The target is the pilus assembly protein PilM from Gammaproteobacteria.

Target sequence: MDVEAYALERSFGLLAAQLGNGHDELTVAVVDIGATMTTLSVLHHGRIIYTREQLFGGRQLTDEIQRRYGLSMEEAGLAKKQGGLPDDYVSEVLDPFKDALVQQVSRSLQFFFAAGQYNSVDHIMLAGGTASISGLEHLIQRRIGTPTMVANPFADMALSSKVNAGALASDAPALMIACGLALRSFD

Starting binder sequence: SEYDALIEEAKEILALFPANIPVTLRRIAAVDASGDKSKRAKMERAMLVELANHYDEVAQFIRQVIRNTRKGKMTLKQIRIKLRQFRELLRLLQ

The two are predicted to dock like this:
Amino acid sequence: MDVEAYALERSFGLLAAQLGNGHDELTVAVVDIGATMTTLSVLHHGRIIYTREQLFGGRQLTDEIQRRYGLSMEEAGLAKKQGGLPDDYVSEVLDPFKDALVQQVSRSLQFFFAAGQYNSVDHIMLAGGTASISGLEHLIQRRIGTPTMVANPFADMALSSKVNAGALASDAPALMIACGLALRSFD
Amino acid sequence: SEYDALIEEAKEILALFPANIPVTLRRIAAVDASGDKSKRAKMERAMLVELANHYDEVAQFIRQVIRNTRKGKMTLKQIRIKLRQFRELLRLLQ
């Protein structure tokens, strides 16, 4: 098992606050949407039973912002976070990107079903830097029909008053691997 | 027999996957012929290669289902579920 798979299995236990008692009995698809890769990991009994990577990620959105609006990569990245994009951004750029992403998730799940004996998963957990895009979890849930949440490994943790809880919540889905690696230091 | 009918249906679905490979290869060739060496063009090419591999992978899954059905290793219910899954994959890949 590679380091990232080990880390994901460790941090998966932190999702109990979101998944409830008996989460180990569930079959859960963790969809990690990075910059260039989207990785599906299916877990059952807290162990990864399937992994699939696809060449798709948040860079596709940034590249389309650059192309359509003539921005540099740095300008597109800032505009993506801060707003200020033209009135047609949502309909012409963001919504098509979300549709493509949902198609990638659907495709990955169907390969998992085709490879084995599973016909469904119980939950989809969105991880990675792109997981926080507004409305993405509801769109995936509507299109795929599986309960979908943005992963937050910190949902049931006490936080220091010096930690900005709002900023942490927005970053939390990107931190699944880092959290899993940090858990080893408490063994 | 009902098994023979499902095998013929599987063969019909199977034929649709390899038919998409030459189309995808022509798209790869068009990217190569453009001379565009940008990161965007390289990513597009990689995604098309991935797509061609997906078509081939599903074709292999279908062949395995046909083999297992002929060997008596699958129920009618299992075969029907698999054929539904393959049709959905065809839709999602197109």

All structures here are computed rather than measured, so every effect on binding is a prediction too.

## Round 1: Val58

What happens when the binder's valine 58 is changed to alanine? Predicted affinity rises sharply, and this design becomes the parent, the one on which further swaps are made.

Val58, in helix 2, rests against target Phe111, which alanine only grazes. Binder His54 gains contact with target Gln54, while binder Phe61 leaves target Ala114. The smaller side chain may let the helix settle more comfortably around Phe111.

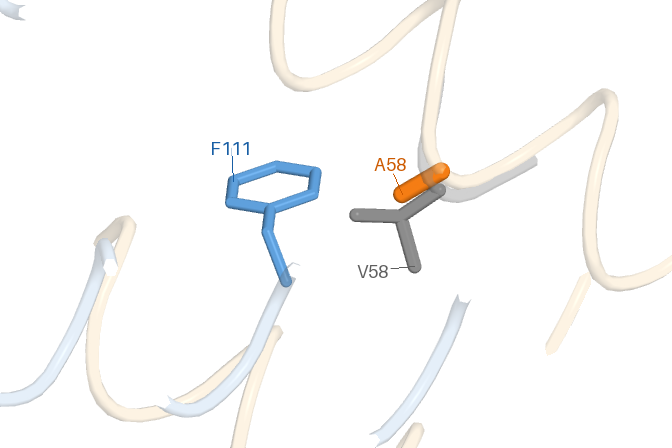
Valine 58 to alanine beside target Phe111, with the old side chain gray, the new one orange and the target's residues blue. Here and below, any dashes link polar atoms that lie close in one sampled model; the discussion ignores those that don't recur across predictions.

## Round 2: His54

How does histidine 54 to glutamine fare? It comes out behind in the prediction, so the parent stays.

This helix 2 residue still meets target Phe111 but loses its hydrogen bond to Arg52 and its contact with target Gln54. Binder Glu50 also lets go of target Gln54 and Leu55. These losses probably outweigh new packing against target Leu55 and Ala114 elsewhere.

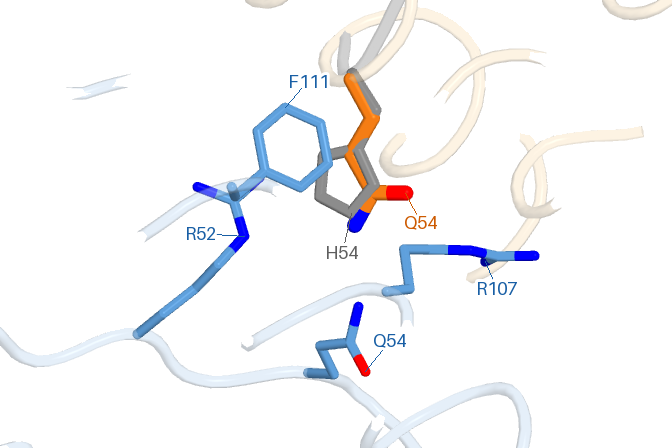
Histidine 54 to glutamine, with target Arg52, Gln54, Arg107 and Phe111.

## Round 3: Glu88

What follows from glutamate 88 to threonine? The variant is expected to be a much weaker binder and is dropped.

Glu88, in helix 3, lies against target Gln110. With threonine, the binder cannot be placed reliably. A short, branched side chain may both reach less far and suit the helix less well.

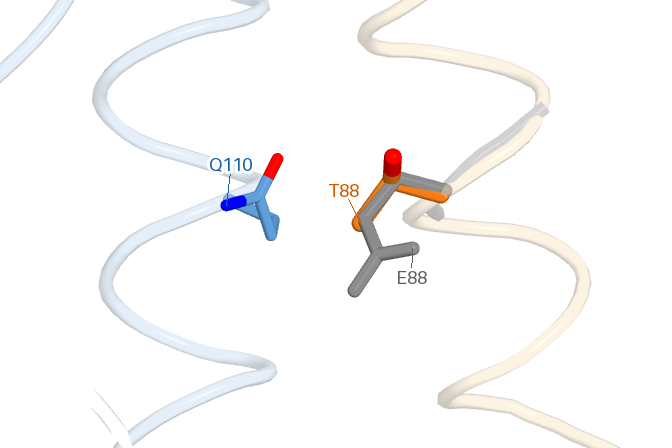
Glutamate 88 to threonine near target Gln110.

## Round 4: Lys82

What does lysine 82 to threonine do? Predicted affinity falls steeply, and lysine is kept.

From helix 3, Lys82 hydrogen-bonds to the backbone of target Phe113, Ala114 and Gly116, at the end of a helix. Exposed carbonyl oxygens there suit a positive charge on a long arm. Threonine presumably cannot substitute, though the variant's position is uncertain.

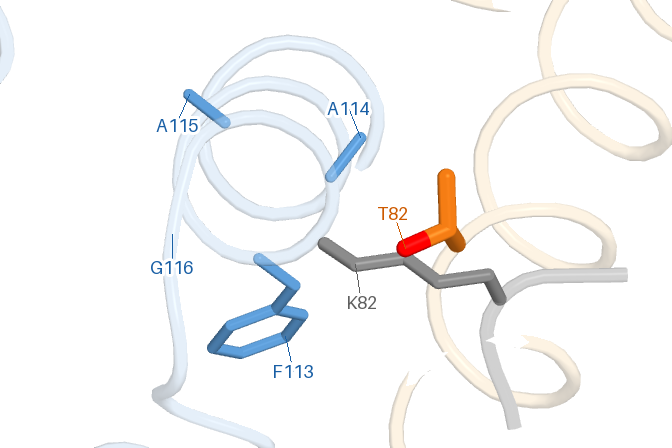
Lysine 82 to threonine, overlaid on the parent's pose beside target Phe113 through Gly116.

## Round 5: Glu88

And glutamate 88 to proline? This swap lands far behind in the prediction and is discarded.

No dependable arrangement emerges, so the fate of the contact with target Gln110 is unknown. Proline lacks the backbone hydrogen that helices use for bonding and may distort helix 3. Since threonine also fares badly, losing glutamate itself may matter.

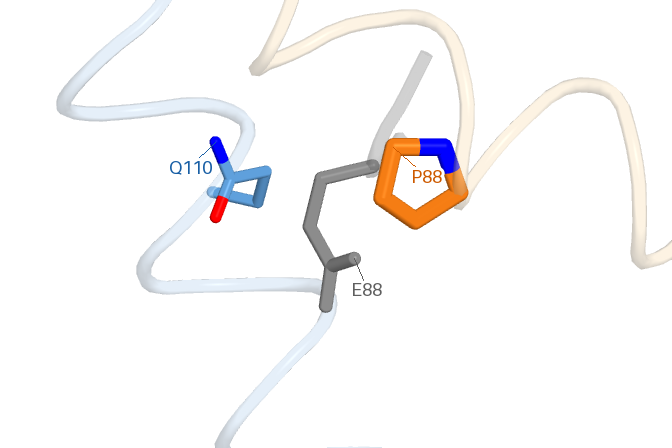
Glutamate 88 to proline, superimposed on the parent's pose near target Gln110.

## Round 6: Met43 and Glu50

What if methionine 43 to tyrosine accompanies glutamate 50 to glutamine? A much weaker binder is expected, and neither helix 2 swap is kept.

Met43 touches target Thr36, whereas tyrosine meets Leu55 and Gln60 and hydrogen-bonds to the backbone of Leu55 and Phe56. Binder Gln50 retains its hold on Leu55, but both it and binder His54 lose target Gln54 as the binder shifts. The new bonds may cost overall fit, although neither swap can be blamed alone.

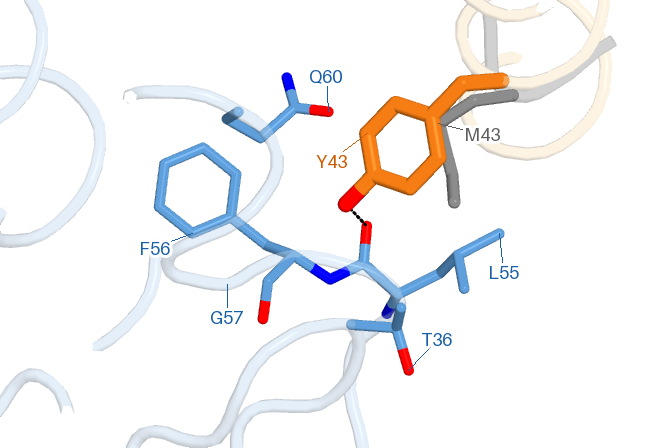
Methionine 43 to tyrosine, with target Thr36, Leu55, Phe56 and Gln60.

## Round 7: Arg40

How does arginine 40 to lysine compare with the parent? Predicted affinity drops heavily, so arginine remains.

Arg40, in helix 2, sits near the similarly charged target Arg67. Lysine preserves that charge yet leaves the binder's placement in doubt. The parent's contacts do not explain so large a loss.

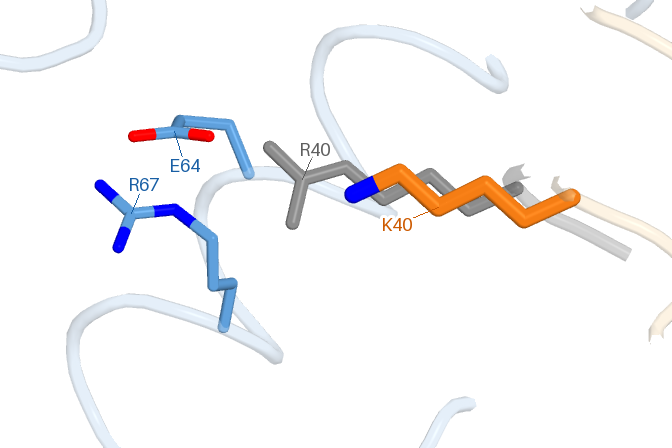
Arginine 40 to lysine near target Glu64 and Arg67.

## Round 8: Leu25

What comes of leucine 25 to lysine? The design is expected to be a stronger binder and becomes the parent.

Neither side chain at this helix 1 position makes lasting contact with PilM, so the interface offers no explanation. An indirect effect on the binder's fold or charge is possible.

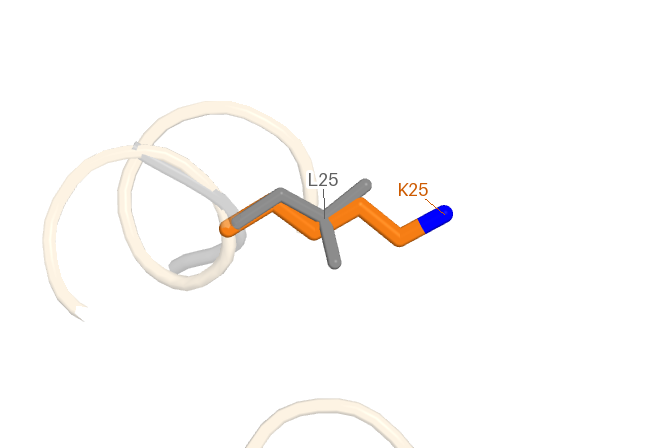
Leucine 25 to lysine, with no target residue close enough to draw.

## Round 9: Phe61

Where does phenylalanine 61 to tryptophan lead? It comes out far behind in the prediction and is set aside.

Phe61, in helix 2, covers a nonpolar patch formed by target Phe111 and Ala115. The larger ring may not fit there, but the modelled complex is too uncertain to show this.

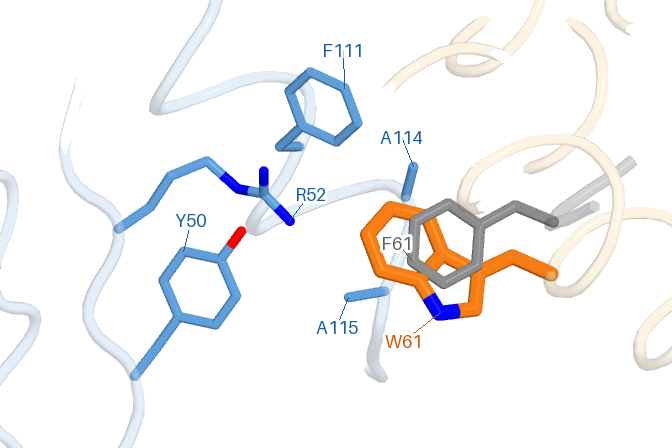
Phenylalanine 61 to tryptophan, with target Tyr50, Arg52, Phe111, Ala114 and Ala115.

## Round 10: Glu50 and Phe61

What about glutamate 50 to aspartate together with phenylalanine 61 to serine? Predicted affinity falls a long way, leaving the parent in place.

The shorter Asp50 still touches target Leu55 but loses the backbone hydrogen bond and the contact with target Gln54, which binder His54 also loses. Ser61 gives up target Phe111 and Ala115. Binder Gln85 gains a hydrogen bond to target Gln110, apparently too little to compensate. Either swap could be responsible.

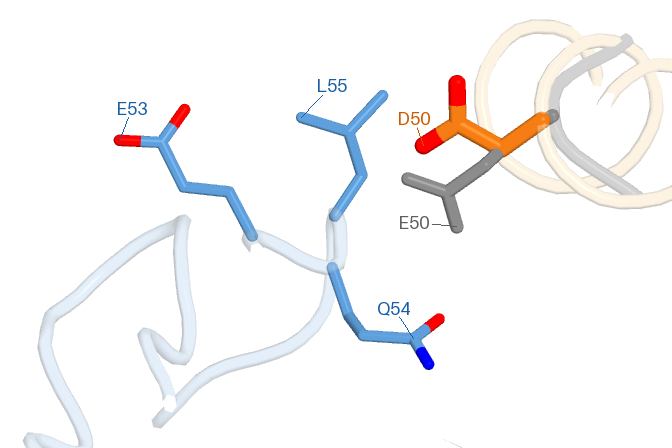
Glutamate 50 to aspartate beside target Glu53, Gln54 and Leu55.

## Round 11: Leu92

What is the effect of leucine 92 to tyrosine? The result is expected to bind much more weakly, and leucine stays.

Near the end of helix 3, Leu92 nestles against target Ser106, Arg107 and Gln110, while its backbone hydrogen-bonds to Gln103 and Arg107. Tyrosine yields no trustworthy placement, perhaps because its ring is too bulky for this site.

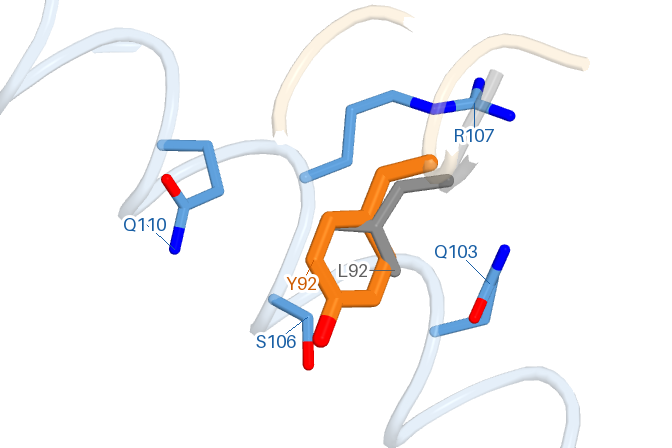
Leucine 92 to tyrosine among target Gln103, Ser106, Arg107 and Gln110.

## Round 12: Phe86 and Leu93

How do phenylalanine 86 to aspartate and leucine 93 to phenylalanine perform together? The pair trails far behind in the prediction and is dropped.

In the parent's helix 3, Phe86 brushes target Ala114, and Leu93 holds target Arg107 through packing and a backbone hydrogen bond. The variant's contacts are unresolved. A charge at a nonpolar position, added bulk, or both could be at fault.

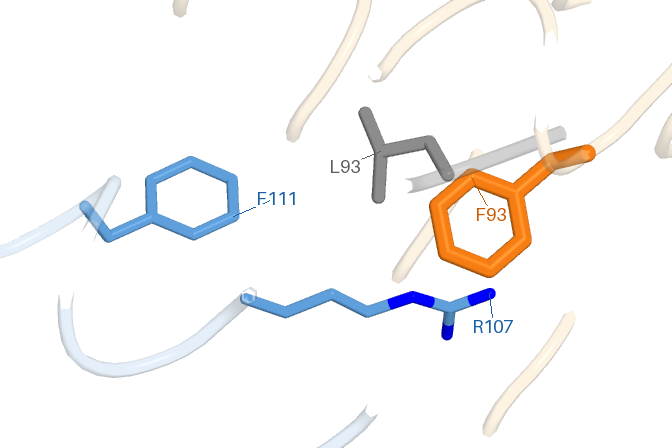
Leucine 93 to phenylalanine, overlaid on the parent's pose with target Arg107 and Phe111.

## Round 13: Met47

What results from methionine 47 to leucine? There is a large fall in predicted affinity, and the parent stands.

Met47, in helix 2, only skims target Leu55, Phe56 and Gln60, yet leucine leaves the complex poorly defined. Such light contacts do not account for the size of the loss.

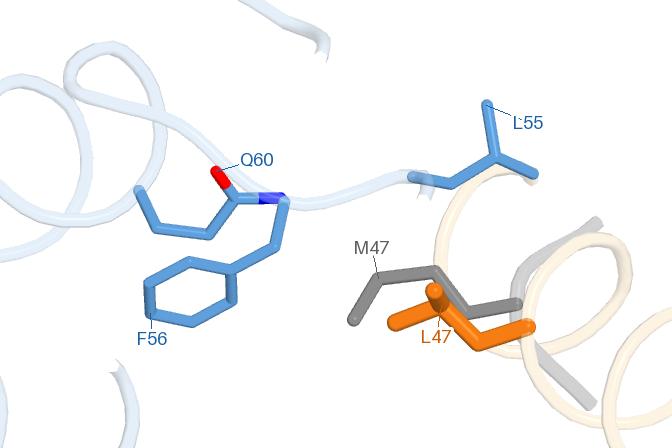
Methionine 47 to leucine near target Leu55, Phe56 and Gln60.

## Round 14: Glu50 and Leu93

What if glutamate 50 to aspartate is paired with leucine 93 to isoleucine? This is expected to be a far weaker binder, so neither swap carries forward.

Ile93 keeps its contacts with target Arg107 and adds Phe111. Asp50 loses target Gln54 and the hydrogen bond to Leu55, which it now scarcely reaches. Binder His54 trades target Gln54 for Arg107. Both designs containing Asp50 fare badly, suggesting that length matters there, though that swap is never isolated.

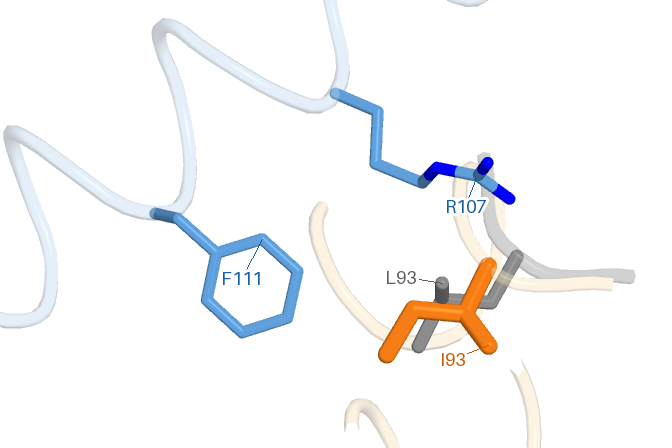
Leucine 93 to isoleucine beside target Arg107 and Phe111.

## Round 15: Gln78

How does glutamine 78 to arginine turn out? It finishes far behind in the prediction and is not kept.

Gln78, in helix 3, makes only glancing contact with target Gln117. Arginine lies against that residue and hydrogen-bonds both to it and to the backbone of target Gly116. These gains leave the loss unexplained: extra contacts need not raise predicted affinity.

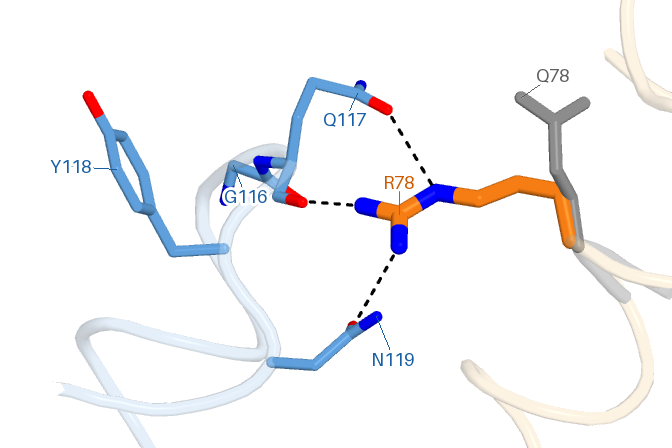
Glutamine 78 to arginine, with target Gly116, Gln117, Tyr118 and Asn119.

## Round 16: Leu89

What does leucine 89 to phenylalanine bring? Predicted affinity plunges, so leucine is retained.

Leu89, in helix 3, fits against target Gln110 and Phe111. A rigid ring may crowd this spot, although the variant has no reliable structure on the target to confirm it.

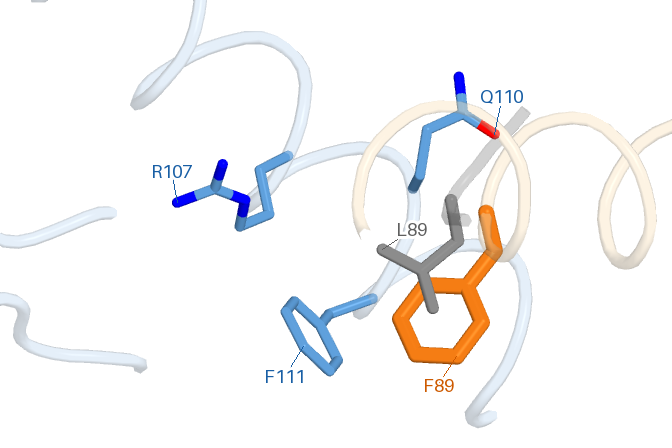
Leucine 89 to phenylalanine near target Arg107, Gln110 and Phe111.

## Round 17: Met47 and His54

What happens with methionine 47 to glutamine plus histidine 54 to glutamine? The pair comes out ahead in the prediction and becomes the parent.

Where methionine made only light contact, Gln47 sits against target Leu55 and hydrogen-bonds to its backbone and to target Gln60. Binder Gln54 stays on target Phe111 and hydrogen-bonds to target Gln54 instead of Arg52.

Alone, on an earlier parent, the swap at 54 lowered predicted affinity. Gln47 may therefore supply the gain or help binder Gln54 find its partner, but it is not tested separately.

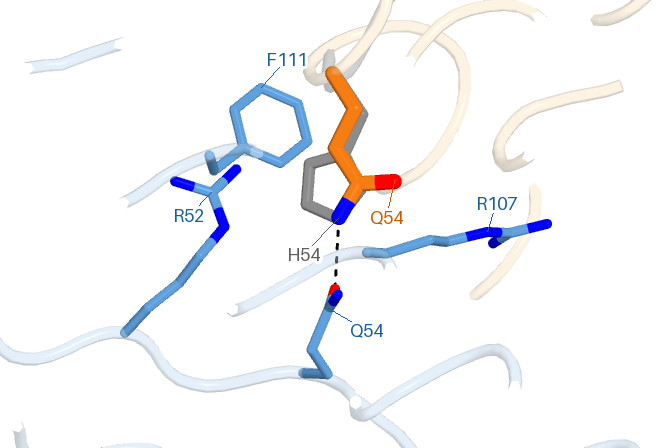
Histidine 54 to glutamine, shown with target Arg52, Gln54, Arg107 and Phe111.

## Round 18: Leu93

Where does leucine 93 to methionine leave the design? Predicted affinity is essentially unchanged, and the parent is kept.

Methionine still lies against target Arg107 and also reaches Phe111, but the backbone hydrogen bond to Arg107 disappears. The gain and loss may roughly cancel.

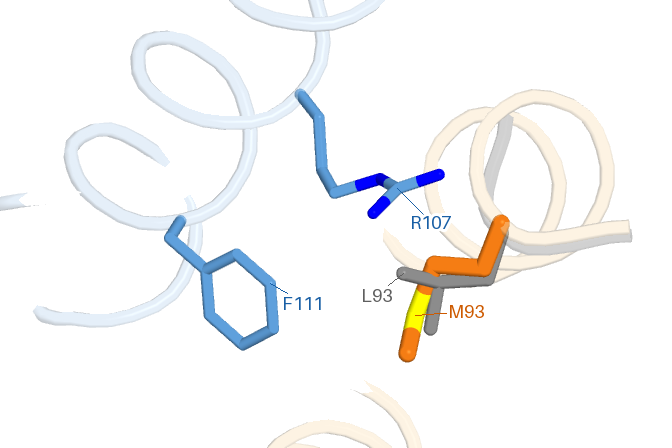
Leucine 93 to methionine beside target Arg107 and Phe111.

## What PilM wants from a binder

The best design comes from round 17 and is expected to be a much stronger binder than the start. It carries leucine 25 to lysine, methionine 47 to glutamine, histidine 54 to glutamine and valine 58 to alanine.

Final binder sequence: SEYDALIEEAKEILALFPANIPVTKRRIAAVDASGDKSKRAKMERAQLVELANQYDEAAQFIRQVIRNTRKGKMTLKQIRIKLRQFRELLRLLQ

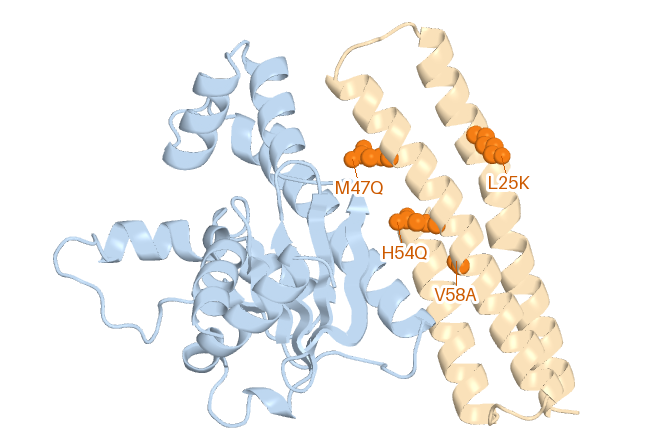
The final complex, with the target pale blue, the binder pale orange and side chains that differ from the start as orange spheres.

The predictions favor closely fitted packing around target Phe111: a small alanine at binder position 58, phenylalanine at 61 and leucine at 89. Binder Leu92 and Leu93 extend this surface to target Arg107, with methionine tolerated at 93, and binder Glu88 lies along target Gln110.

Around that patch, they favor polar side chains with enough reach. Binder Gln47 and Glu50 bond to the backbone of target Leu55, binder Gln54 pairs with target Gln54, and binder Lys82 caps the target helix near Ala114. Binder Glu57, never varied, forms a salt bridge with target Arg52. Arginine is preferred at 40, where it pairs with target Glu64 in the final model, and lysine at 25 helps without steady contact.

The predictions disfavor larger rings at 61, 89 and 92, threonine at 82 or 88, proline at 88, lysine at 40, leucine at 47 and arginine at 78. Shortening Glu50 also looks unfavorable, though only paired swaps support that, and glutamine at 54 is favored only alongside glutamine at 47.